The surface this binder covers on its target, an acyl-CoA thioesterase from Mycobacteriales, is an exposed β-strand with nearby loops and part of a helix. All structures and outcomes here are computed, and none has been measured.

Target sequence: MTRASIRIERVVDWQDTDAAGHYHHSTIIRWVEAAESALYEQLGCLHLFGVVPRIKYDVEYSERLWHQDLVHVELTVSRIGTSSLTFEFRVDRDETIAATGTLTVVHTDGARGGSSPWPEHIRAGFETGERQQPVTQTNTTN

Starting minibinder, 90 residues: MRVRKYTLEEIAEAVRRLGESVEYSEGDSVTFFFRSKRGNRVTVEVEEVNGRRFVYVFRDIDGVFGLYIYNMDEVDLEEVLEDIAELLRR

The two are predicted to dock like this:
Amino acid sequence: MTRASIRIERVVDWQDTDAAGHYHHSTIIRWVEAAESALYEQLGCLHLFGVVPRIKYDVEYSERLWHQDLVHVELTVSRIGTSSLTFEFRVDRDETIAATGTLTVVHTDGARGGSSPWPEHIRAGFETGERQQPVTQTNTTN
Amino acid sequence: MRVRKYTLEEIAEAVRRLGESVEYSEGDSVTFFFRSKRGNRVTVEVEEVNGRRFVYVFRDIDGVFGLYIYNMDEVDLEEVLEDIAELLRR
């Protein structure tokens, strides 16, 4: 049994690096957010994108990435709070870890409200890694 | 209660008060270069992008490079300042 996770791949574009060796921090964010969007789609909760504001990223860099490196981004749900969610992510080049970190987000009732508990079916999706249906049904019997 | 929102200038002033730094400004960005007590590099960038404020904390603590990114619309300024101050003690 595995918490919700996804793995995507990216190729490092020449624009993702600078000549001074300073890795462009925005690249990691874009990749992690692409993975997040793909995970929500896999779980049937893509509607969350846009109503789950970010609180904090924490990233550690282990290896430099170079133009044309093929990388994989693995994003895994690591903690499910009442209204919050922490992902762990990992960026690999082949089998070498290039970066690791966390992204913490909060569920809200919309733009005006504060934090709001996760609906049960969404929490279950995060916990199991499998698409869940809301607890609603129609009886179709005679 | 909502998290209080601060302007770029207010955030930058609060960061400046944390200690001695070399400061650079370009456009909608202010960057502070700090040294921790043991000489580790801590760089704080306060940036406004599309009307939203972000704080980036680049840390190089004993050779381990890392990054915090805070969305200032969602986090308390005091929490961010405490995190930076903690790094500056390392």

The binder's fifth strand pairs with the target strand through backbone hydrogen bonds, from binder F65, L67, I69 and N71 to target Y61, V59, Y57 and I55 respectively. Between those target residues lie the charged K56, D58 and E60. Each variant is made from the best design so far and compared with it.

Is Y70D predicted to hurt binding to the target?

Result: Yes, predicted binding suffers badly. Binder Y70, on the fifth strand, rests against target K56, and with aspartate there the binder cannot be placed reliably. A negative charge might seem a good match for lysine, but aspartate probably lacks the surface to cover its hydrocarbon stem.

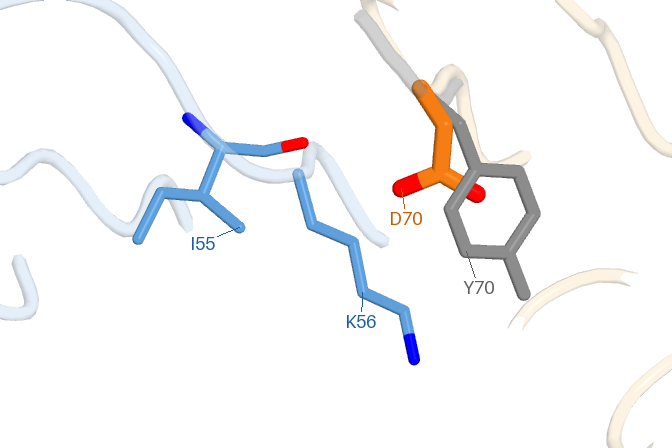
Y70D overlaid on the earlier pose, with the old side chain gray, the new one orange, and target I55 and K56 blue. These views use one predicted model apiece and draw its polar contacts as dashes; the text follows the consensus of the predictions, so the two can differ.

Is R59P likely to strengthen binding?

Result: No, it is predicted to weaken it greatly. Binder R59 reaches from the fourth strand to form salt bridges with target D58 and E60. The variant has no dependable pose, but proline cannot make those bridges and may also distort the strand.

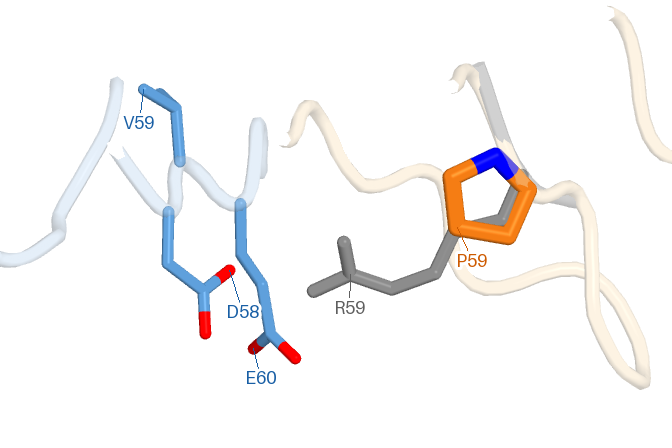
R59P overlaid on the earlier pose, by target D58, V59 and E60.

Where does the Y70E variant land relative to the best design so far?

Result: Far below it in the predictions, with no trustworthy model of the complex. Glutamate reaches farther than aspartate yet also fails to replace the ring against target K56, which suggests that packing matters more here than opposite charge.

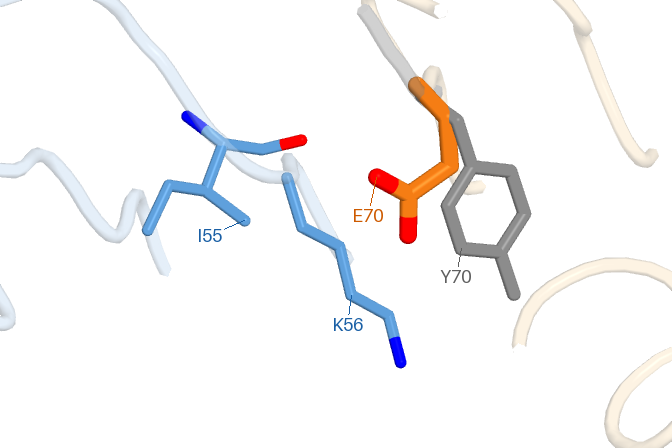
Y70E overlaid on the earlier pose, by target I55 and K56.

Is the interaction with the target likely to be reinforced by Y70Q?

Result: No, it is likely undermined, though less severely than by either acid. The binder's placement is again uncertain. Neutral glutamine may be easier to accommodate than a negative charge, but it still lacks the flat face that tyrosine offers target K56.

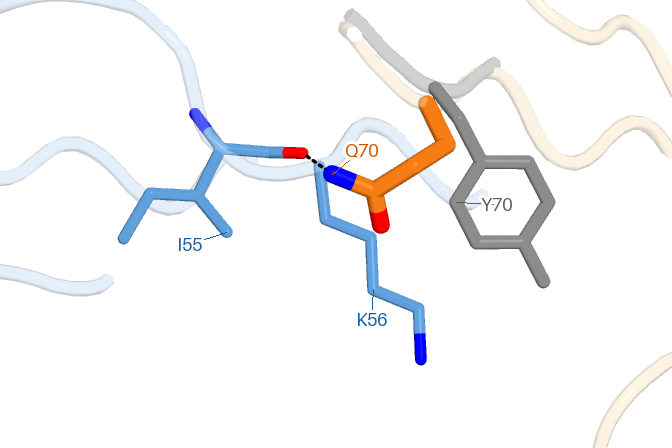
Y70Q beside target I55 and K56.

Before R2M goes on an order sheet, should we expect it to hurt binding?

Result: No, it is predicted to be essentially neutral. Binder R2, in a loop, hydrogen-bonds to the backbone of target A111 and R112 and leans on R112. Methionine keeps no lasting contact, so these peripheral interactions appear to contribute little. The edit is not carried forward.

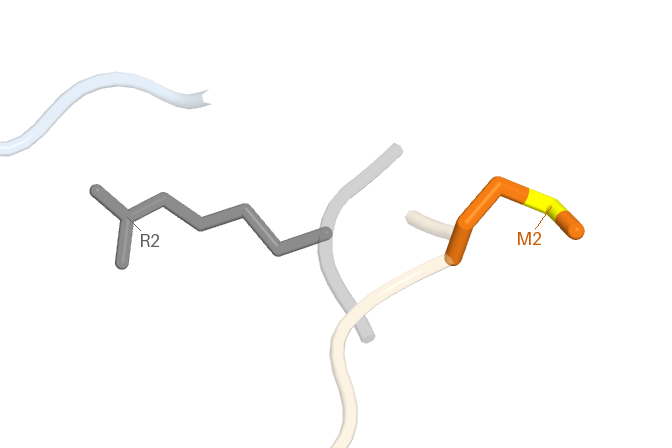
R2M with the old binder overlaid on the new pose and no target residue near enough to draw.

Are V64H and G66M together likely to strengthen binding?

Result: No, predicted binding is much weaker. On the fifth strand, binder V64 only grazes target E60, and G66 grazes target V59 and E60. The larger side chains may crowd the pairing, but the variant has no reliable pose, and neither edit can be blamed alone.

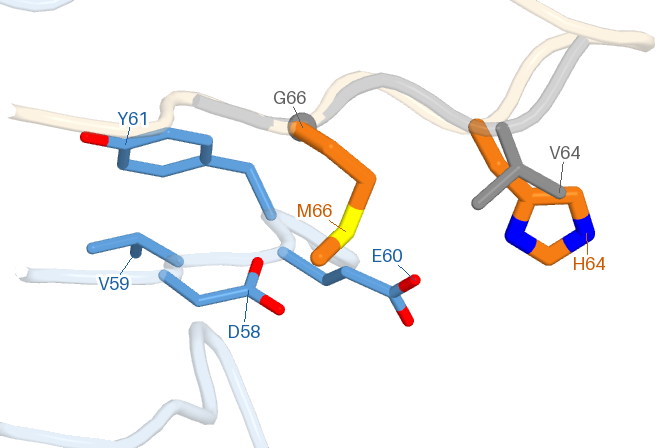
V64H and G66M overlaid on the earlier pose, by target D58, V59, E60 and Y61.

Where does G66D land against the best design so far?

Result: Far below it, as modelled. Glycine's faint contact with target V59 and E60 gives way to an uncertain complex. Aspartate would bring both bulk and a negative charge near E60, and a shortage of room would fit both variants that change this glycine.

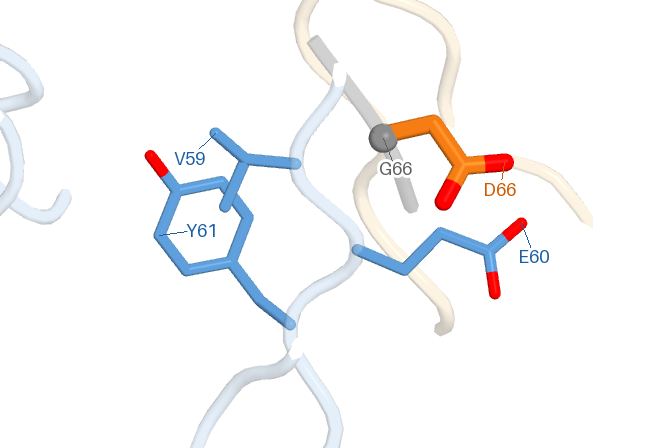
G66D overlaid on the earlier pose, by target V59, E60 and Y61.

Is R59Q likely to reinforce the interaction?

Result: No, it is predicted to undermine it severely, and no convincing pose emerges. Glutamine can form hydrogen bonds, but it lacks the charge and reach with which arginine bridges target D58 and E60. Since glutamine suits a strand, backbone distortion is probably not the whole problem at this position.

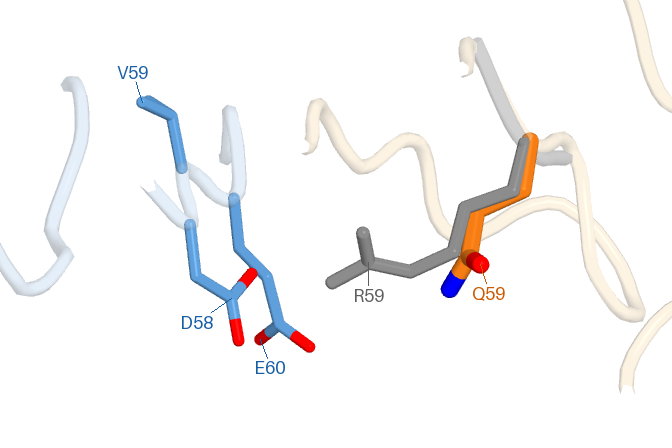
R59Q overlaid on the earlier pose, by target D58, V59 and E60.

Would R59N be expected to hurt binding?

Result: Yes, computed binding suffers heavily, and the binder's position is left in doubt. Asparagine is neutral and shorter still, so losing the salt bridges to target D58 and E60 is again the likely cause.

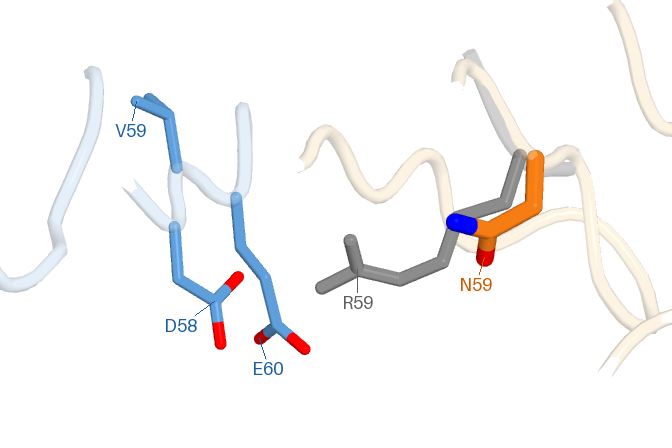
R59N overlaid on the earlier pose, by target D58, V59 and E60.

Are F65Y and I69V together likely to strengthen binding?

Result: No, the pair is predicted to be about neutral and is not kept. Binder Y65 retains phenylalanine's packing and backbone bond with target Y61. The smaller V69 retains both kinds of contact with target Y57 but no longer reaches target I29. Elsewhere, binder V64 settles against target E60, while binder R59 loses its bridge to that residue. The preserved strand pairing may explain the tolerance.

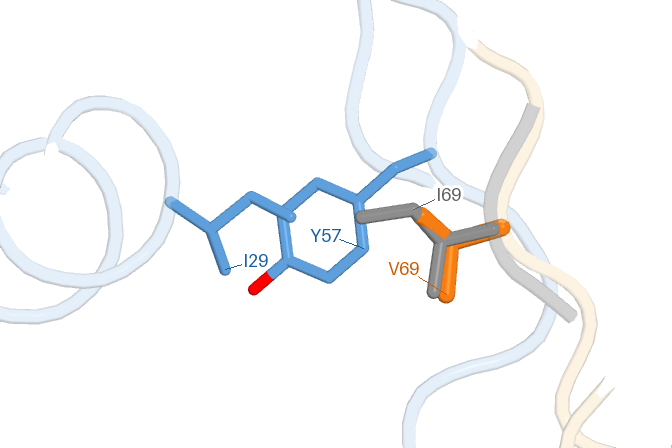
I69V beside target I29 and Y57.

Where does the N71Y variant land relative to the best design so far?

Result: Far above it in the predictions, and the edit is carried forward. Binder N71, at the end of the fifth strand, hydrogen-bonds to the backbone of target R54 and pairs with target I55. Tyrosine gives up the first bond, keeps the pairing, and lies against target R54, I55 and Y57. Covering those side chains with a broad ring seems worth much more than the lost polar contact.

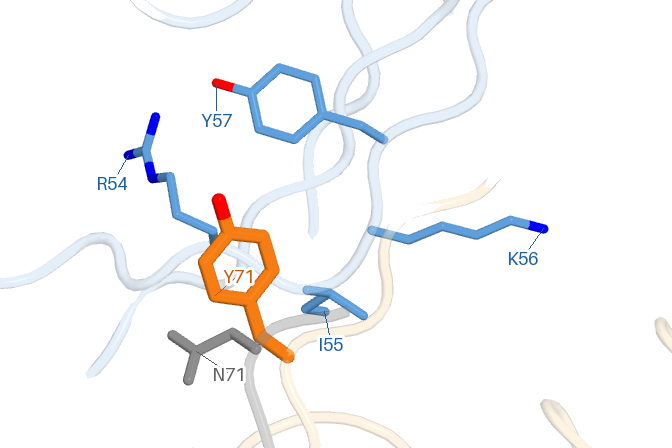
N71Y among target R54, I55, K56 and Y57.

Is the interaction likely to be reinforced by Y68R?

Result: Yes, it is likely reinforced, and Y68R joins N71Y in the best design so far. Like the tyrosine, binder R68 lies across target K56 and D58 from the fifth strand, but it adds a salt bridge to D58, the probable source of the gain. Neighbouring contacts shift too: binder V64 meets target E60, binder I69 leaves target I29, and binder Y71 trades target Y57 for K56.

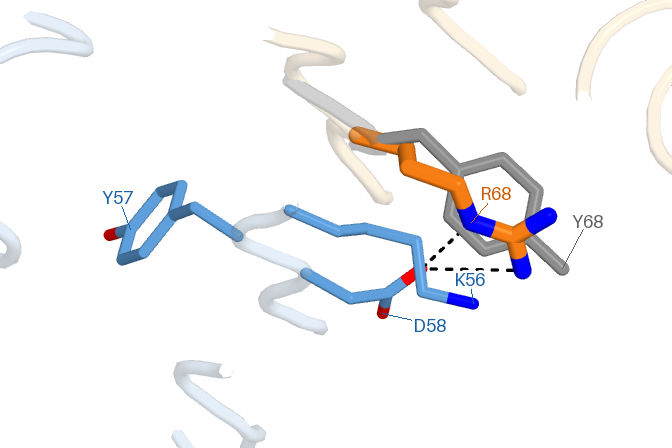
Y68R beside target K56, Y57 and D58.

Before Y71P is ordered, is it predicted to hurt binding?

Result: Yes, predicted binding suffers greatly. Binder Y71 covers target R54, I55 and K56, whereas proline only brushes R54 and I55. The backbone bond to I55 disappears, consistent with proline having no amide hydrogen to donate. Binder E74 also loses contact with target I55, and binder R68 sits near the like charge of target K56.

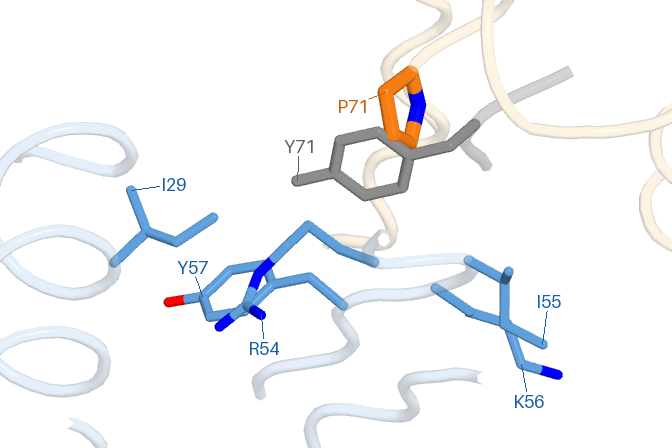
Y71P with target I29, R54, I55, K56 and Y57.

Is R59E likely to strengthen binding?

Result: No, it is expected to weaken it sharply. The bridges to target D58 and E60 vanish, and the glutamate, probably repelled by these acids, holds no stable contact. Binder R68 also loses its bridge to target D58 and its packing against target K56, so the disturbance appears to spread.

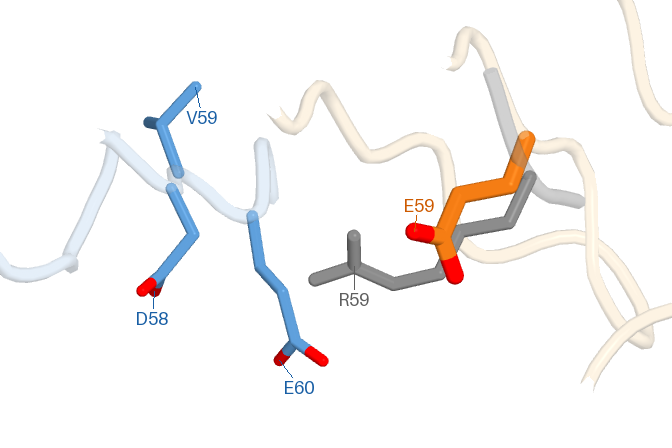
R59E beside target D58, V59 and E60.

Where does D83A land against the best design so far?

Result: Below it, by prediction. Binder D83, on the second helix, only skims target K56 in the best design so far, and alanine makes no persistent contact. So small a change hardly explains the drop. The two residues do form a salt bridge in the starting design, so a lost charge attraction is plausible.

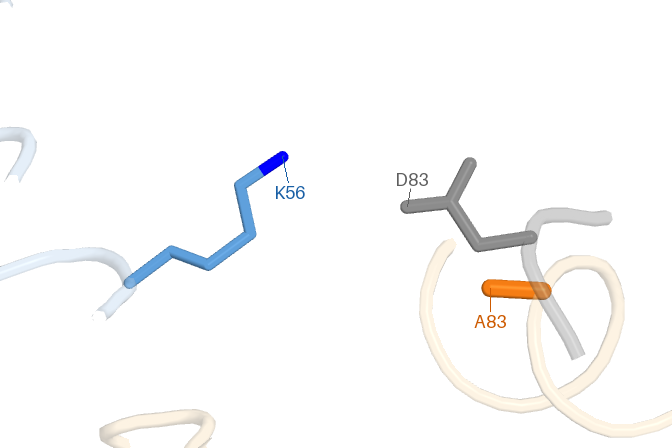
D83A near target K56.

Are R59Y and Y71D together likely to reinforce the interaction?

Result: No, they are predicted to undermine it badly. Binder Y59 offers a hydrogen bond to target E60 in place of salt bridges to D58 and E60. Binder D71 scarcely reaches target R54 and I55, losing both the ring's packing and the backbone bond. Binder R68 also loses its bridge to target D58 and its packing against K56. Either edit could be costly, and their shares cannot be separated.

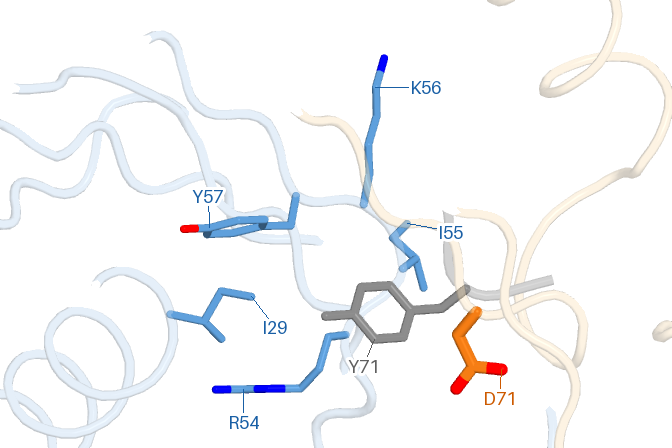
Y71D with target I29, R54, I55, K56 and Y57.

Would F65E and E74F together be expected to hurt binding?

Result: No, they are predicted to help, and both are kept. Binder E65 preserves the backbone bond to target Y61 but gives up packing against its ring. In the loop after the fifth strand, binder E74 touches target P53, R54 and I55, whereas F74 lies against target P53, V106 and T108. Covering this largely nonpolar patch plausibly outweighs the lost packing, although neither edit is tested alone. The gain comes despite binder R68 lying close to the positive charge of target K56.

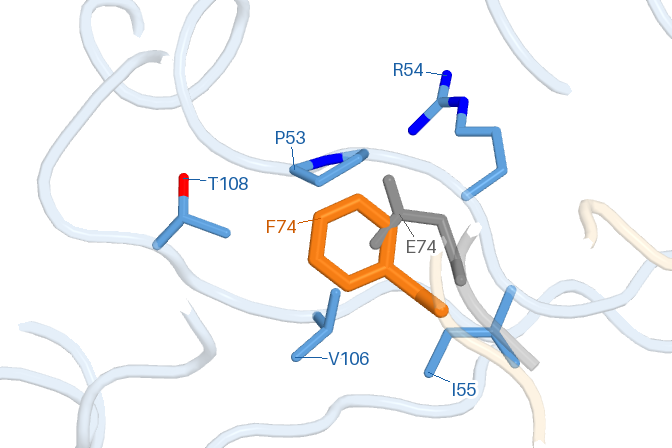
E74F among target P53, R54, I55, V106 and T108.

The best design overall carries F65E, Y68R, N71Y and E74F. It ranks far above the start in the predictions, and its interface is modelled with confidence.

Final sequence: MRVRKYTLEEIAEAVRRLGESVEYSEGDSVTFFFRSKRGNRVTVEVEEVNGRRFVYVFRDIDGVEGLRIYYMDFVDLEEVLEDIAELLRR

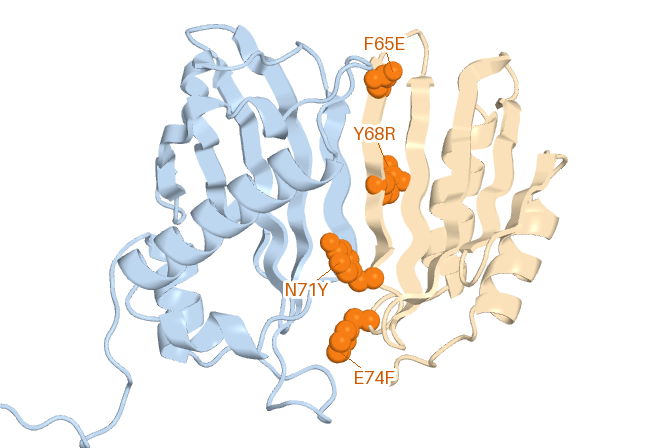
The final complex, with the target pale blue, the binder pale orange, and side chains that differ from the start as orange spheres.

Against this target, the predictions favor a binder strand whose positions 65, 67, 69 and 71 pair with the target backbone from Y61 to I55. They favor tyrosine at binder 71, over target R54 to K56, and tyrosine at binder 70, against K56. A nonpolar ring at binder 74 also appears to suit target P53, V106 and T108, though that evidence comes from a paired edit. The side chains at binder 2, 65 and 69 seem more forgiving.

The favored charges complement the target's: arginine at binder 59 for target D58 and E60, arginine at binder 68 for D58, and aspartate at binder 83 for K56. In the binder, the predictions argue against replacing R59, exchanging Y70 for an acid or glutamine, enlarging G66, removing the charge at 83, and putting proline at strand positions 59 or 71.